Target: the periplasmic component of an ABC-type amino acid transport/signal transduction system from Pseudomonadota.

Target sequence: MNAKSLVTAALLIAGSSLAAQAADTINVATNIANVPFEFQDGSGTLMGFEVDIMRLVGEKLGKPVEFQEMPFQSLFAAVQSTRSDVAIGSITITPTRMEQVAFTQPMFDADQCLTVGAKSGIEGVEGMEGKTLAVITGTTGEIWASESEGKLKFASISRYDGNQDPMMDIATGRIDGFVHDCPIDAYYIKDKPQFKIVATIPTNEQFGLMLPKNSPILEGVNKAITELKESGEMAKLHEKWFGMAPAEDSSTVKVLPMPGL

Starting nanobody, numbered sequentially along the chain: QVQLQESGGGLVQPGGSLRLSCTASESILSFYLLGWYRQISGKERELVARINDIYGSIDYSDSVKGRFTITRDNTKNTVYLQMNSLKRGDTAVYYCNAVEDGRGSPKNIWGQGTQVTVSS

This is the structural model for those sequences.
């Protein structure tokens, strides 16, 4: 009598607590030092463009969303182990990554932007002839600047190592322009009229939500992204965080196929 | 923090070969740019070879094109530089470099460097 009661109680506790909680929640791995995609405000509240996307995805799937904050390199392990269902972190879709993980359709074009002083008189990339251009070493912006130097005839390329502030050097006149990630720089300058973005430099760099290779929710999450694009909600989020509407032909507006399908 | 460890440098005669290795302390899936730079004594650091996973492409400097080959092994978290037909002008400290998707403040990670000396 007592041995049967103990076995029954143990089975009920183990079965109900594990199965119920794991099945219902979307666990999202996130970086937290990635303004304006995912970051904490001054009170420690997680917010950002991709945070808002994931909350809306959870609504469309009828599932609560919980975020787990971690360093960028840990996002990959969390998804590959299936400890997390989705990862956000402005994660570039690449051929090598697609061998190991899955992505939704692209939802953001990570173009490079040329930022100059608002009173510089510089317009477009052609206006950088004879001017000093800043880039950060090892970035897509540096690749573009190096490849364009012969055609656009910059006076010089100043290569920063990521610990210096090229925007401050624009403000002081030490450099004339800075080629860097559009979304980061658009967010930085939106309340700073001394700067302006004068060119967008297209790249093939696109962001998607990252999931386990054989995720059971991949199709549902991707469909939610399609619905957010078609309803105009994605474009509204873009304007909220970046201060401008997305281009109509951008990955933020256009419904795109899932990569690798 | 991810760390990069170079190996395979040394002394070699002109026309010889070396293979450099760069092993990351964690998965190299977090990097979309993986490469080698070098610093020839008295000169600025320069690109040698770089895998650009955004475009699925490889960039070589003109001075090494056709002689050097960059590859990677994701299961070993290692990037290789096969250096063939070495010249005295290839004498330098070779640095492994990796760039993460660290937006806002992209993480540009460097190894300590490995010396390659080409002399008779």
């Amino acid at each position: 009598m007592n041995a049967k009661s103990l076995v029954t109680a143990a089975l009920l506790i183990a079965g109900s607590s594990l199965a119920a909680q794991a099945a219902d929640t979307i666990n999202v791995a996130t970086n937290i030092a990635n303004v304006p995609f995912e970051f904490q405000d001054g009170s420690g509240t997680l917010m950002g463009f991709e945070v808002d996307i994931m909350r809306l995805v959870g609504e469309k799937l009828g599932k609560p969303v919980e975020f787990q904050e971690m360093p960028f390199q840990s996002l990959f392990a969390a998804v590959q182990s299936t400890r997390s269902d989705v990862a956000i972190g402005s994660i570039t879709i690449t051929p090598t990554r697609m061998e190991q993980v899955a992505f939704t359709q692209p939802m953001f074009d990570a173009d490079q932007c040329l930022t100059v002083g608002a009173k510089s008189g510089i317009e477009g990339v052609e206006g950088m002839e004879g001017k000093t251009l800043a880039v950060i070493t090892g970035t897509t912006g540096e690749i573009w600047a190096s490849e364009s130097e012969g055609k656009l005839k910059f006076a010089s390329i100043s290569r920063y190592d990521g610990n210096q502030d090229p925007m401050m050097d624009i403000a002081t006149g030490r450099i004339d322009g800075f080629v860097h990630d559009c979304p980061i720089d658009a967010y930085y300058i939106k309340d700073k009229p001394q700067f302006k973005i004068v060119a967008t430099i297209p790249t093939n760099e696109q962001f998607g939500l990252m999931l386990p290779k054989n995720s059971p929710i991949l199709e549902g999450v991707n469909k939610a992204i399609t619905e957010l694009k078609e309803s105009g909600e994605m474009a509204k989020l873009h304007e909220k965080w970046f201060g401008m509407a997305p281009a109509e032909d951008s990955s933020t507006v256009k419904v795109l196929p899932m990569p690798g399908l | 923090q991810v760390q990069l460890q170079e190996s395979g440098g040394g002394l070699v005669q002109p026309g010889g070969s070396l293979r450099l290795s760069c092993t990351a302390s964690e998965s190299i899936l977090s990097f979309y740019l993986l490469g080698w730079y070098r610093q020839i004594s008295g000169k600025e650091r320069e690109l040698v070879a770089r895998i650009n996973d955004i475009y699925g492409s490889i960039d070589y400097s003109d001075s090494v094109k056709g002689r050097f080959t960059i590859t990677r092994d994701n299961t070993k978290n290692t990037v290789y530089l096969q250096m063939n037909s070495l010249k005295r002008g290839d004498t330098a400290v070779y640095y492994c470099n990796a760039v993460e998707d660290g937006r806002g403040s992209p993480k540009n990670i460097w190894g300590q460097g490995t010396q390659v000396t080409v002399s008779s």

All structures and outcomes here are computed predictions, and none has been confirmed by experiment.

## Step 1

The binder variant p.Phe31Gly + p.Asp53His + p.Ile54Leu scores far below the starting design, which stays. Before the change, Asp53 in CDR2 hydrogen-bonds to target Thr94 and Thr96, Ile54 rests against target Asn204 and Glu205, and Phe31 in CDR1 only grazes target Arg97. The variant has no reliable placement. Histidine may fit the threonines less well than a compact carboxylate, but the replacements cannot be judged separately.

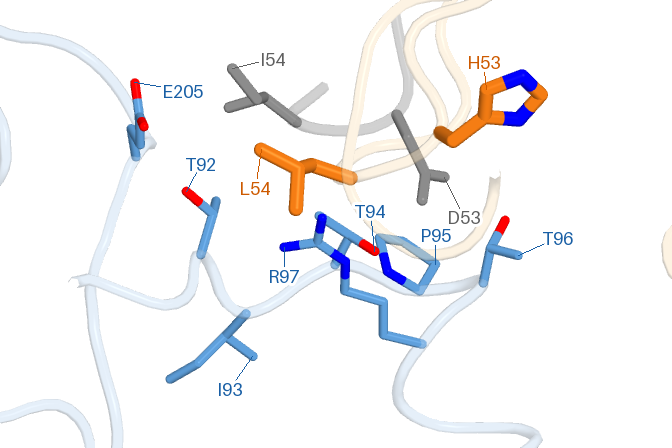
Binder p.Asp53His + p.Ile54Leu overlaid on the earlier pose near target Thr94, Thr96 and Glu205, with old side chains gray, new ones orange and target residues blue. Dashes in these pictures mark polar contacts in a single prediction; the text follows the consensus of the predictions, so the two can differ.

## Step 2

With p.Tyr55Arg + p.Pro106Arg, the binder scores above the starting design, and both replacements carry forward. In CDR2, position 55 trades packing against target Asn204 for a salt bridge with Glu147. In CDR3, position 106 leaves target Thr139 and pairs with Asp181, while neighboring binder residues 104 and 105 gain backbone hydrogen bonds to target Asn34 and Ala33. Long, positive side chains reaching acidic partners probably outweigh the lost packing.

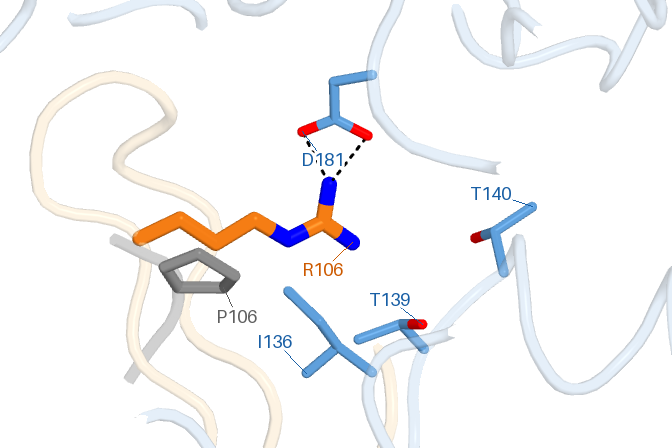
Binder p.Pro106Arg beside target Thr139 and Asp181.

## Step 3

The combination p.Ser30Arg + p.Asp53Tyr + p.Arg103Glu scores far below the best design so far and is dropped. Ser30 had nestled against target Phe72, Gln73 and Phe76, and Asp53 had bonded to target Thr96. Arg103 in CDR3 had formed salt bridges with target Asp181 and Glu205. No dependable pose emerges; crowding by the larger side chains and the reversed charge are both possible causes.

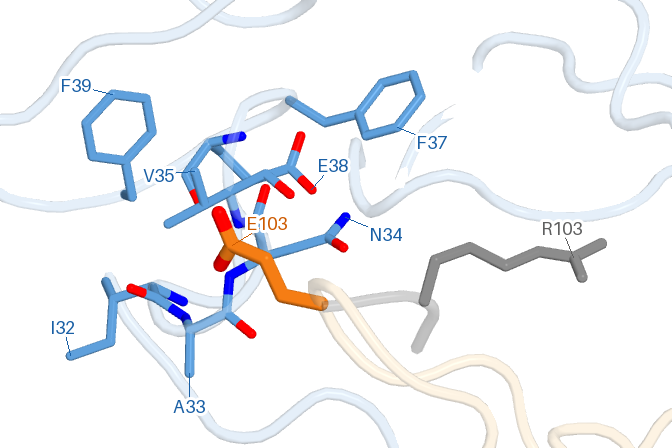
Binder p.Arg103Glu overlaid on the earlier pose near target Ala33, Asn34 and Glu38.

## Step 4

For p.Asp53Phe + p.Gly102Glu, the variant scores about level with the best design so far, which is retained. The binder docks differently. Phe53 makes a backbone hydrogen bond with target Gly260, replacing the aspartate's bond to Thr96. Gly102 had brushed target Asn34, Phe72 and Gly89, whereas Glu102 finds no lasting partner. The tie therefore does not show that the original site accepts these side chains.

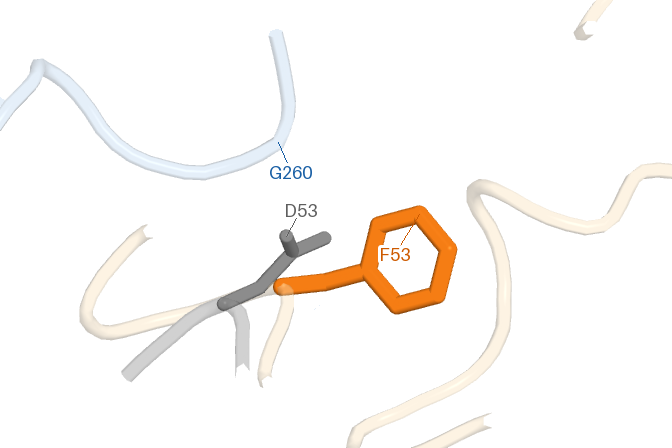
Binder p.Asp53Phe near target Gly260, with the old binder overlaid on the new pose.

## Step 5

Next, p.Tyr32Lys + p.Glu100Met + p.Lys107Gln scores above the best design so far and takes its place. In CDR1, Tyr32 had hardly reached target Thr140, but Lys32 forms a salt bridge with Glu205. In CDR3, Met100 lies against target Phe72 as the glutamate did, and its nonpolar chain plausibly suits the ring better. Position 107 has no stable contact either way. The gain comes despite lost hydrogen bonds from binder Arg103 and Gly104.

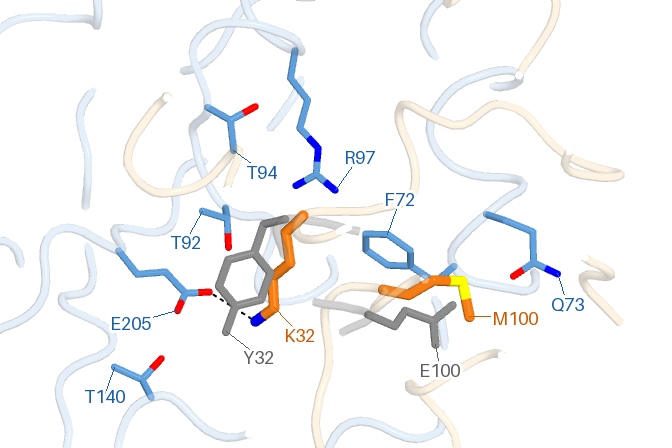
Binder p.Tyr32Lys + p.Glu100Met with target Phe72, Thr140 and Glu205.

## Step 6

Introducing p.Phe31Leu + p.Arg50Leu + p.Arg103Leu gives a binder that scores far below the best design so far, so none is kept. Phe31 and CDR2's Arg50 had only skimmed target Arg97 and Ile143, respectively, while Arg103 had contacted target Ile184 and paired with Asp181. Leucine cannot form that salt bridge, but with no trustworthy pose, the cause remains open.

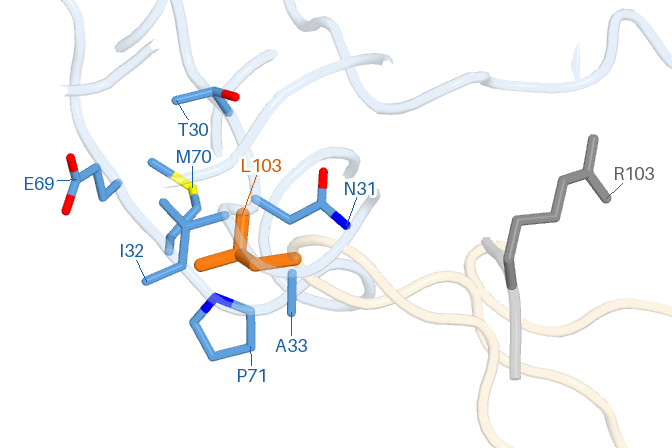
Binder p.Arg103Leu overlaid on the earlier pose near target Asn31, Ala33 and Met70.

## Step 7

The variant p.Phe31Glu + p.Ile54Asn + p.Gly102Ala scores far below the best design so far and is set aside. It cannot be placed with confidence. Of the old residues, only Ile54 had a firm contact, against target Glu205. Phe31 sat at the edge of target Arg97, and Gly102 close to target Asn34 and Ser90. These modest contacts do not explain so large a drop.

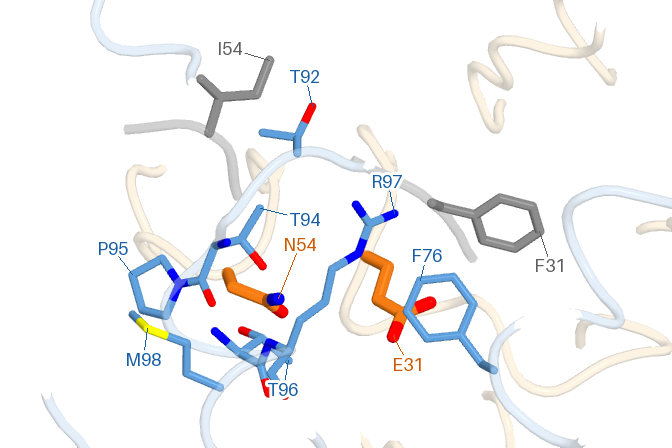
Binder p.Phe31Glu + p.Ile54Asn overlaid on the earlier pose near target Thr94, Pro95 and Arg97.

## Step 8

The pair p.Ser30Arg + p.Arg103Gln scores far below the best design so far and is discarded. Ser30 had touched target Gln73 while its backbone bonded to Arg97, and Arg103 had paired with target Asp181. The new pose is uncertain. Arginine at 30 features in a large drop again, suggesting limited room, though position 103 changes both times too.

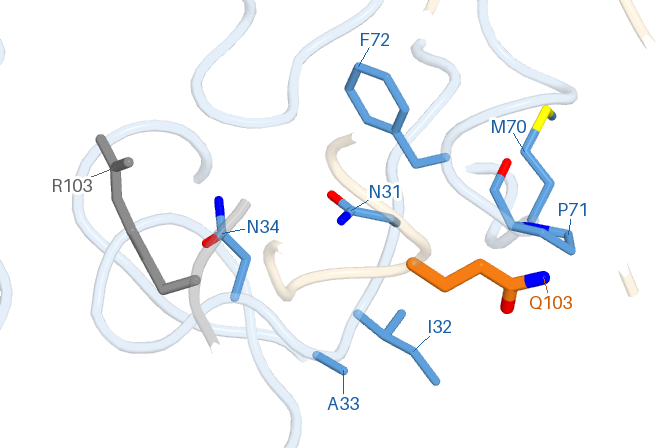
Binder p.Arg103Gln overlaid on the earlier pose near target Ala33, Asn34 and Phe72.

## Step 9

With p.Leu29Phe + p.Asp53Asn + p.Gly56Thr, the design scores far below the best design so far, which stands. Leu29 in CDR1 had fitted among target Phe76, Thr96, Arg97 and Gln100. Asp53 had bonded to target Thr94 and Thr96, with Gly56 just reaching target Pro95. No convincing pose remains. Added bulk at 29 or 56, or weaker hydrogen bonding by a neutral amide at 53, could be responsible.

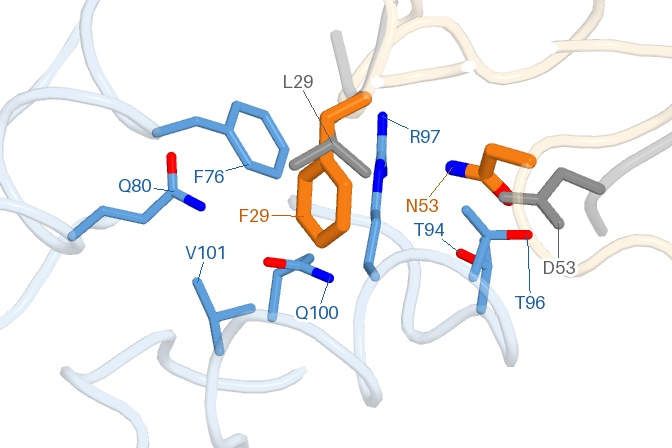
Binder p.Leu29Phe + p.Asp53Asn overlaid on the earlier pose near target Phe76, Thr94, Thr96 and Gln100.

## Step 10

The set p.Lys32Tyr + p.Asp101Leu + p.Arg103Lys scores below the best design so far and is not adopted. The pose shifts. Tyr32 leans on target Phe72 and Arg97, giving up the salt bridge to Glu205. Leu101 in CDR3 still touches target Phe72 but loses the aspartate's hydrogen bonds to Thr92 and salt bridge with Arg97. Lys103 only brushes target Ala33, no longer pairing with Asp181. Binder Arg106 picks up target Glu205, apparently too little compensation.

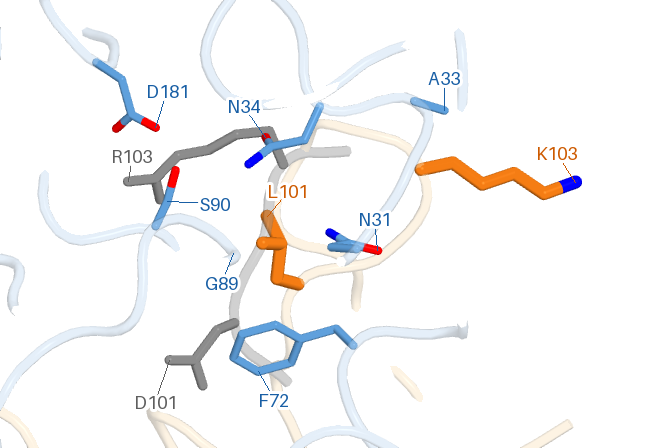
Binder p.Asp101Leu + p.Arg103Lys with target Ala33, Phe72 and Asp181.

## Step 11

The variant p.Arg103Asp + p.Gly104Ile + p.Ile109Phe scores above the best design so far, and all three CDR3 replacements carry forward. Position 103 gives up target Asp181 and Ile184, and now only skims Asn31, Ala33 and Asn34. Ile104, where glycine had no stable contact, settles against target Ile184 and forms a backbone hydrogen bond with Ala33. Position 109 has no lasting contact before or after.

Arg103 is thus dispensable in this combination, which cautions against blaming earlier drops on its loss alone. Nonpolar packing by Ile104 may compensate, though no variant isolates it.

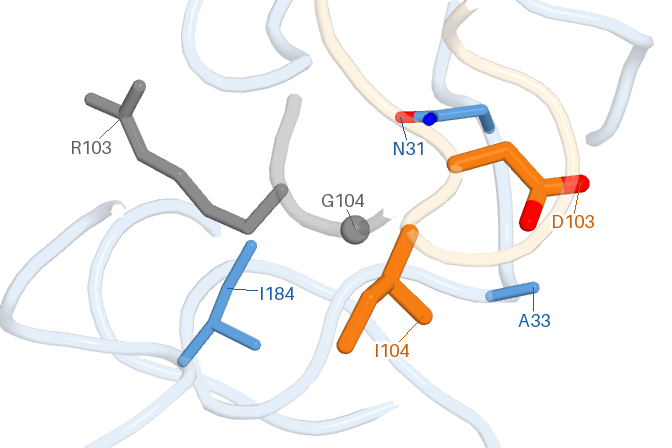
Binder p.Arg103Asp + p.Gly104Ile near target Asn31, Ala33 and Ile184, with the old binder overlaid on the new pose.

## Step 12

Carrying p.Lys32Trp + p.Ile54Gln + p.Met100Tyr, the binder scores far below the best design so far, which is kept. Lys32 and Ile54 had both contacted target Glu205, and Met100 had rested on target Phe72. The variant lacks a credible pose. Tryptophan cannot supply the lysine's charge, and rigid rings may fit less easily than the flexible chains they replace.

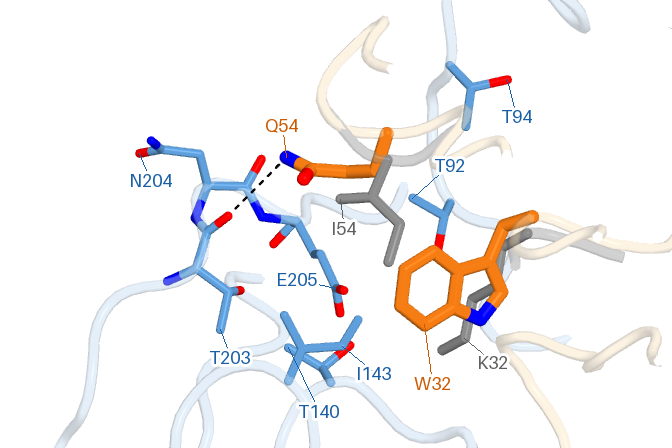
Binder p.Lys32Trp + p.Ile54Gln near target Thr140, Asn204 and Glu205.

## Step 13

The CDR1 pair p.Ser30Thr + p.Phe31Ile scores below the best design so far and is left behind. Thr30 keeps the serine's contacts with target Gln73 and Arg97 and adds Phe76, while Ile31 grazes target Arg97 as phenylalanine did. Elsewhere, binder Arg72 gains a hydrogen bond to target Thr96, but Asp53 loses its bonds to target Thr94 and the Thr96 backbone, and Lys32 loses packing against target Glu205. The branched side chains may nudge these neighbors out of position.

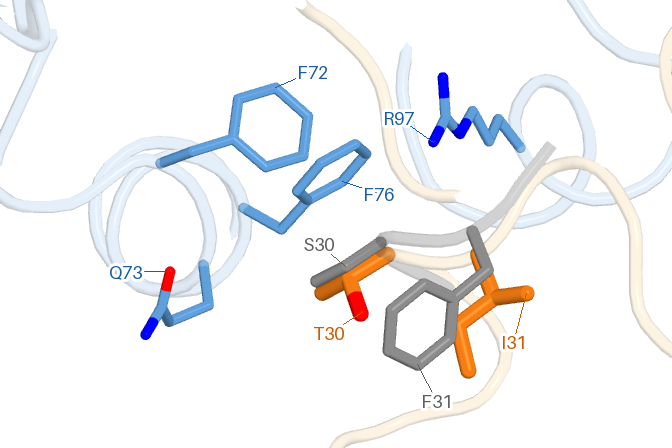
Binder p.Ser30Thr + p.Phe31Ile with target Gln73, Phe76 and Arg97.

## Step 14

The combination p.Phe31Tyr + p.Leu33Pro + p.Ile104Trp scores far below the best design so far and is rejected. Phe31 had bordered target Arg97, Leu33 in CDR1 had covered target Thr139 and Ile143, and Ile104 had met target Ala33 and Ile184. The variant's placement is unresolved. Proline could distort the backbone, and tryptophan may be too large for the isoleucine's space.

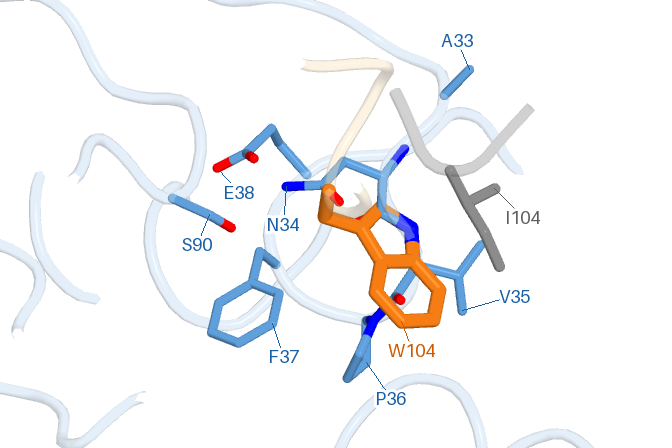
Binder p.Ile104Trp overlaid on the earlier pose near target Ala33, Asn34 and Ser90.

## Step 15

With p.Phe31Leu + p.Lys32Asn + p.Asp53Gly, the variant scores far below the best design so far, which remains in place. Phe31 had little contact with target Arg97, but Lys32 had paired with target Glu205, and Asp53 had bonded to target Thr94 and Thr96. No reliable pose results, plausibly because both charged anchors disappear together.

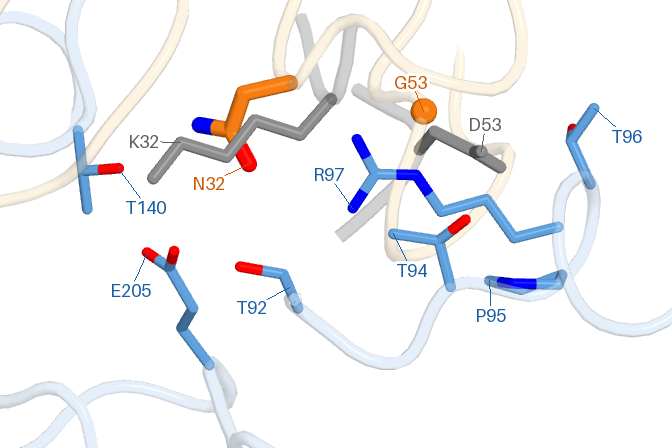
Binder p.Lys32Asn + p.Asp53Gly overlaid on the earlier pose near target Thr94, Thr96 and Glu205.

## The resulting design

The best design overall combines the replacements from steps 2, 5 and 11. It scores far above the start, with a confidently predicted interface.

Final sequence: QVQLQESGGGLVQPGGSLRLSCTASESILSFKLLGWYRQISGKERELVARINDIRGSIDYSDSVKGRFTITRDNTKNTVYLQMNSLKRGDTAVYYCNAVMDGDISRQNFWGQGTQVTVSS

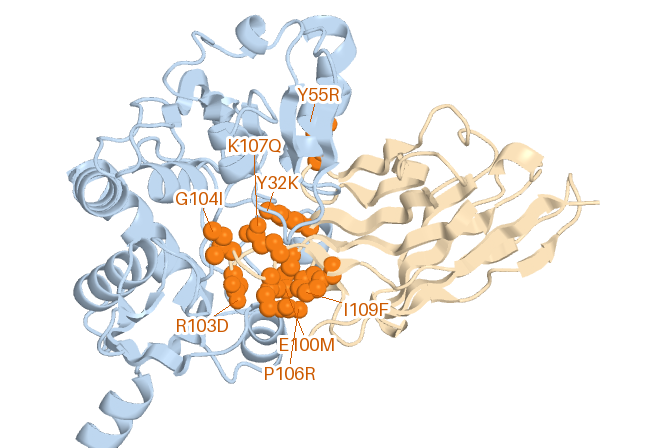
The whole final complex, with the target pale blue, the binder pale orange and side chains that differ from the start as orange spheres.

## What this target wants

The predictions favor binder aspartates at 53, hydrogen-bonding to target Thr94 and Thr96, and at 101, engaging target Thr92 and Arg97. They favor positive side chains facing the target's acids: Lys32 toward Glu205 and Arg55 toward Glu147. Binder Arg106 also arrives with a gain, though its salt bridge is not among the final contacts.

The favored nonpolar side chains are medium-sized: Leu29 against target Phe76, Leu33 against target Ile143, Ile54 against target Glu205, Met100 against target Phe72 and Ile104 against target Ile184. Small Ser30 sits by target Gln73. Binder framework residues Tyr37 and Trp110, with Asn108 in CDR3, engage the target loop around Thr137.

Because replacements always come in groups, the warnings are tentative. The predictions disfavor extra bulk at binder positions 29 and 30, proline at 33, tryptophan at 104 and losing the charged anchors at 32, 53 and 101. Every variant replacing binder Phe31 or Ile54 scores lower too, so both are best kept, even though Phe31 hardly touches the target.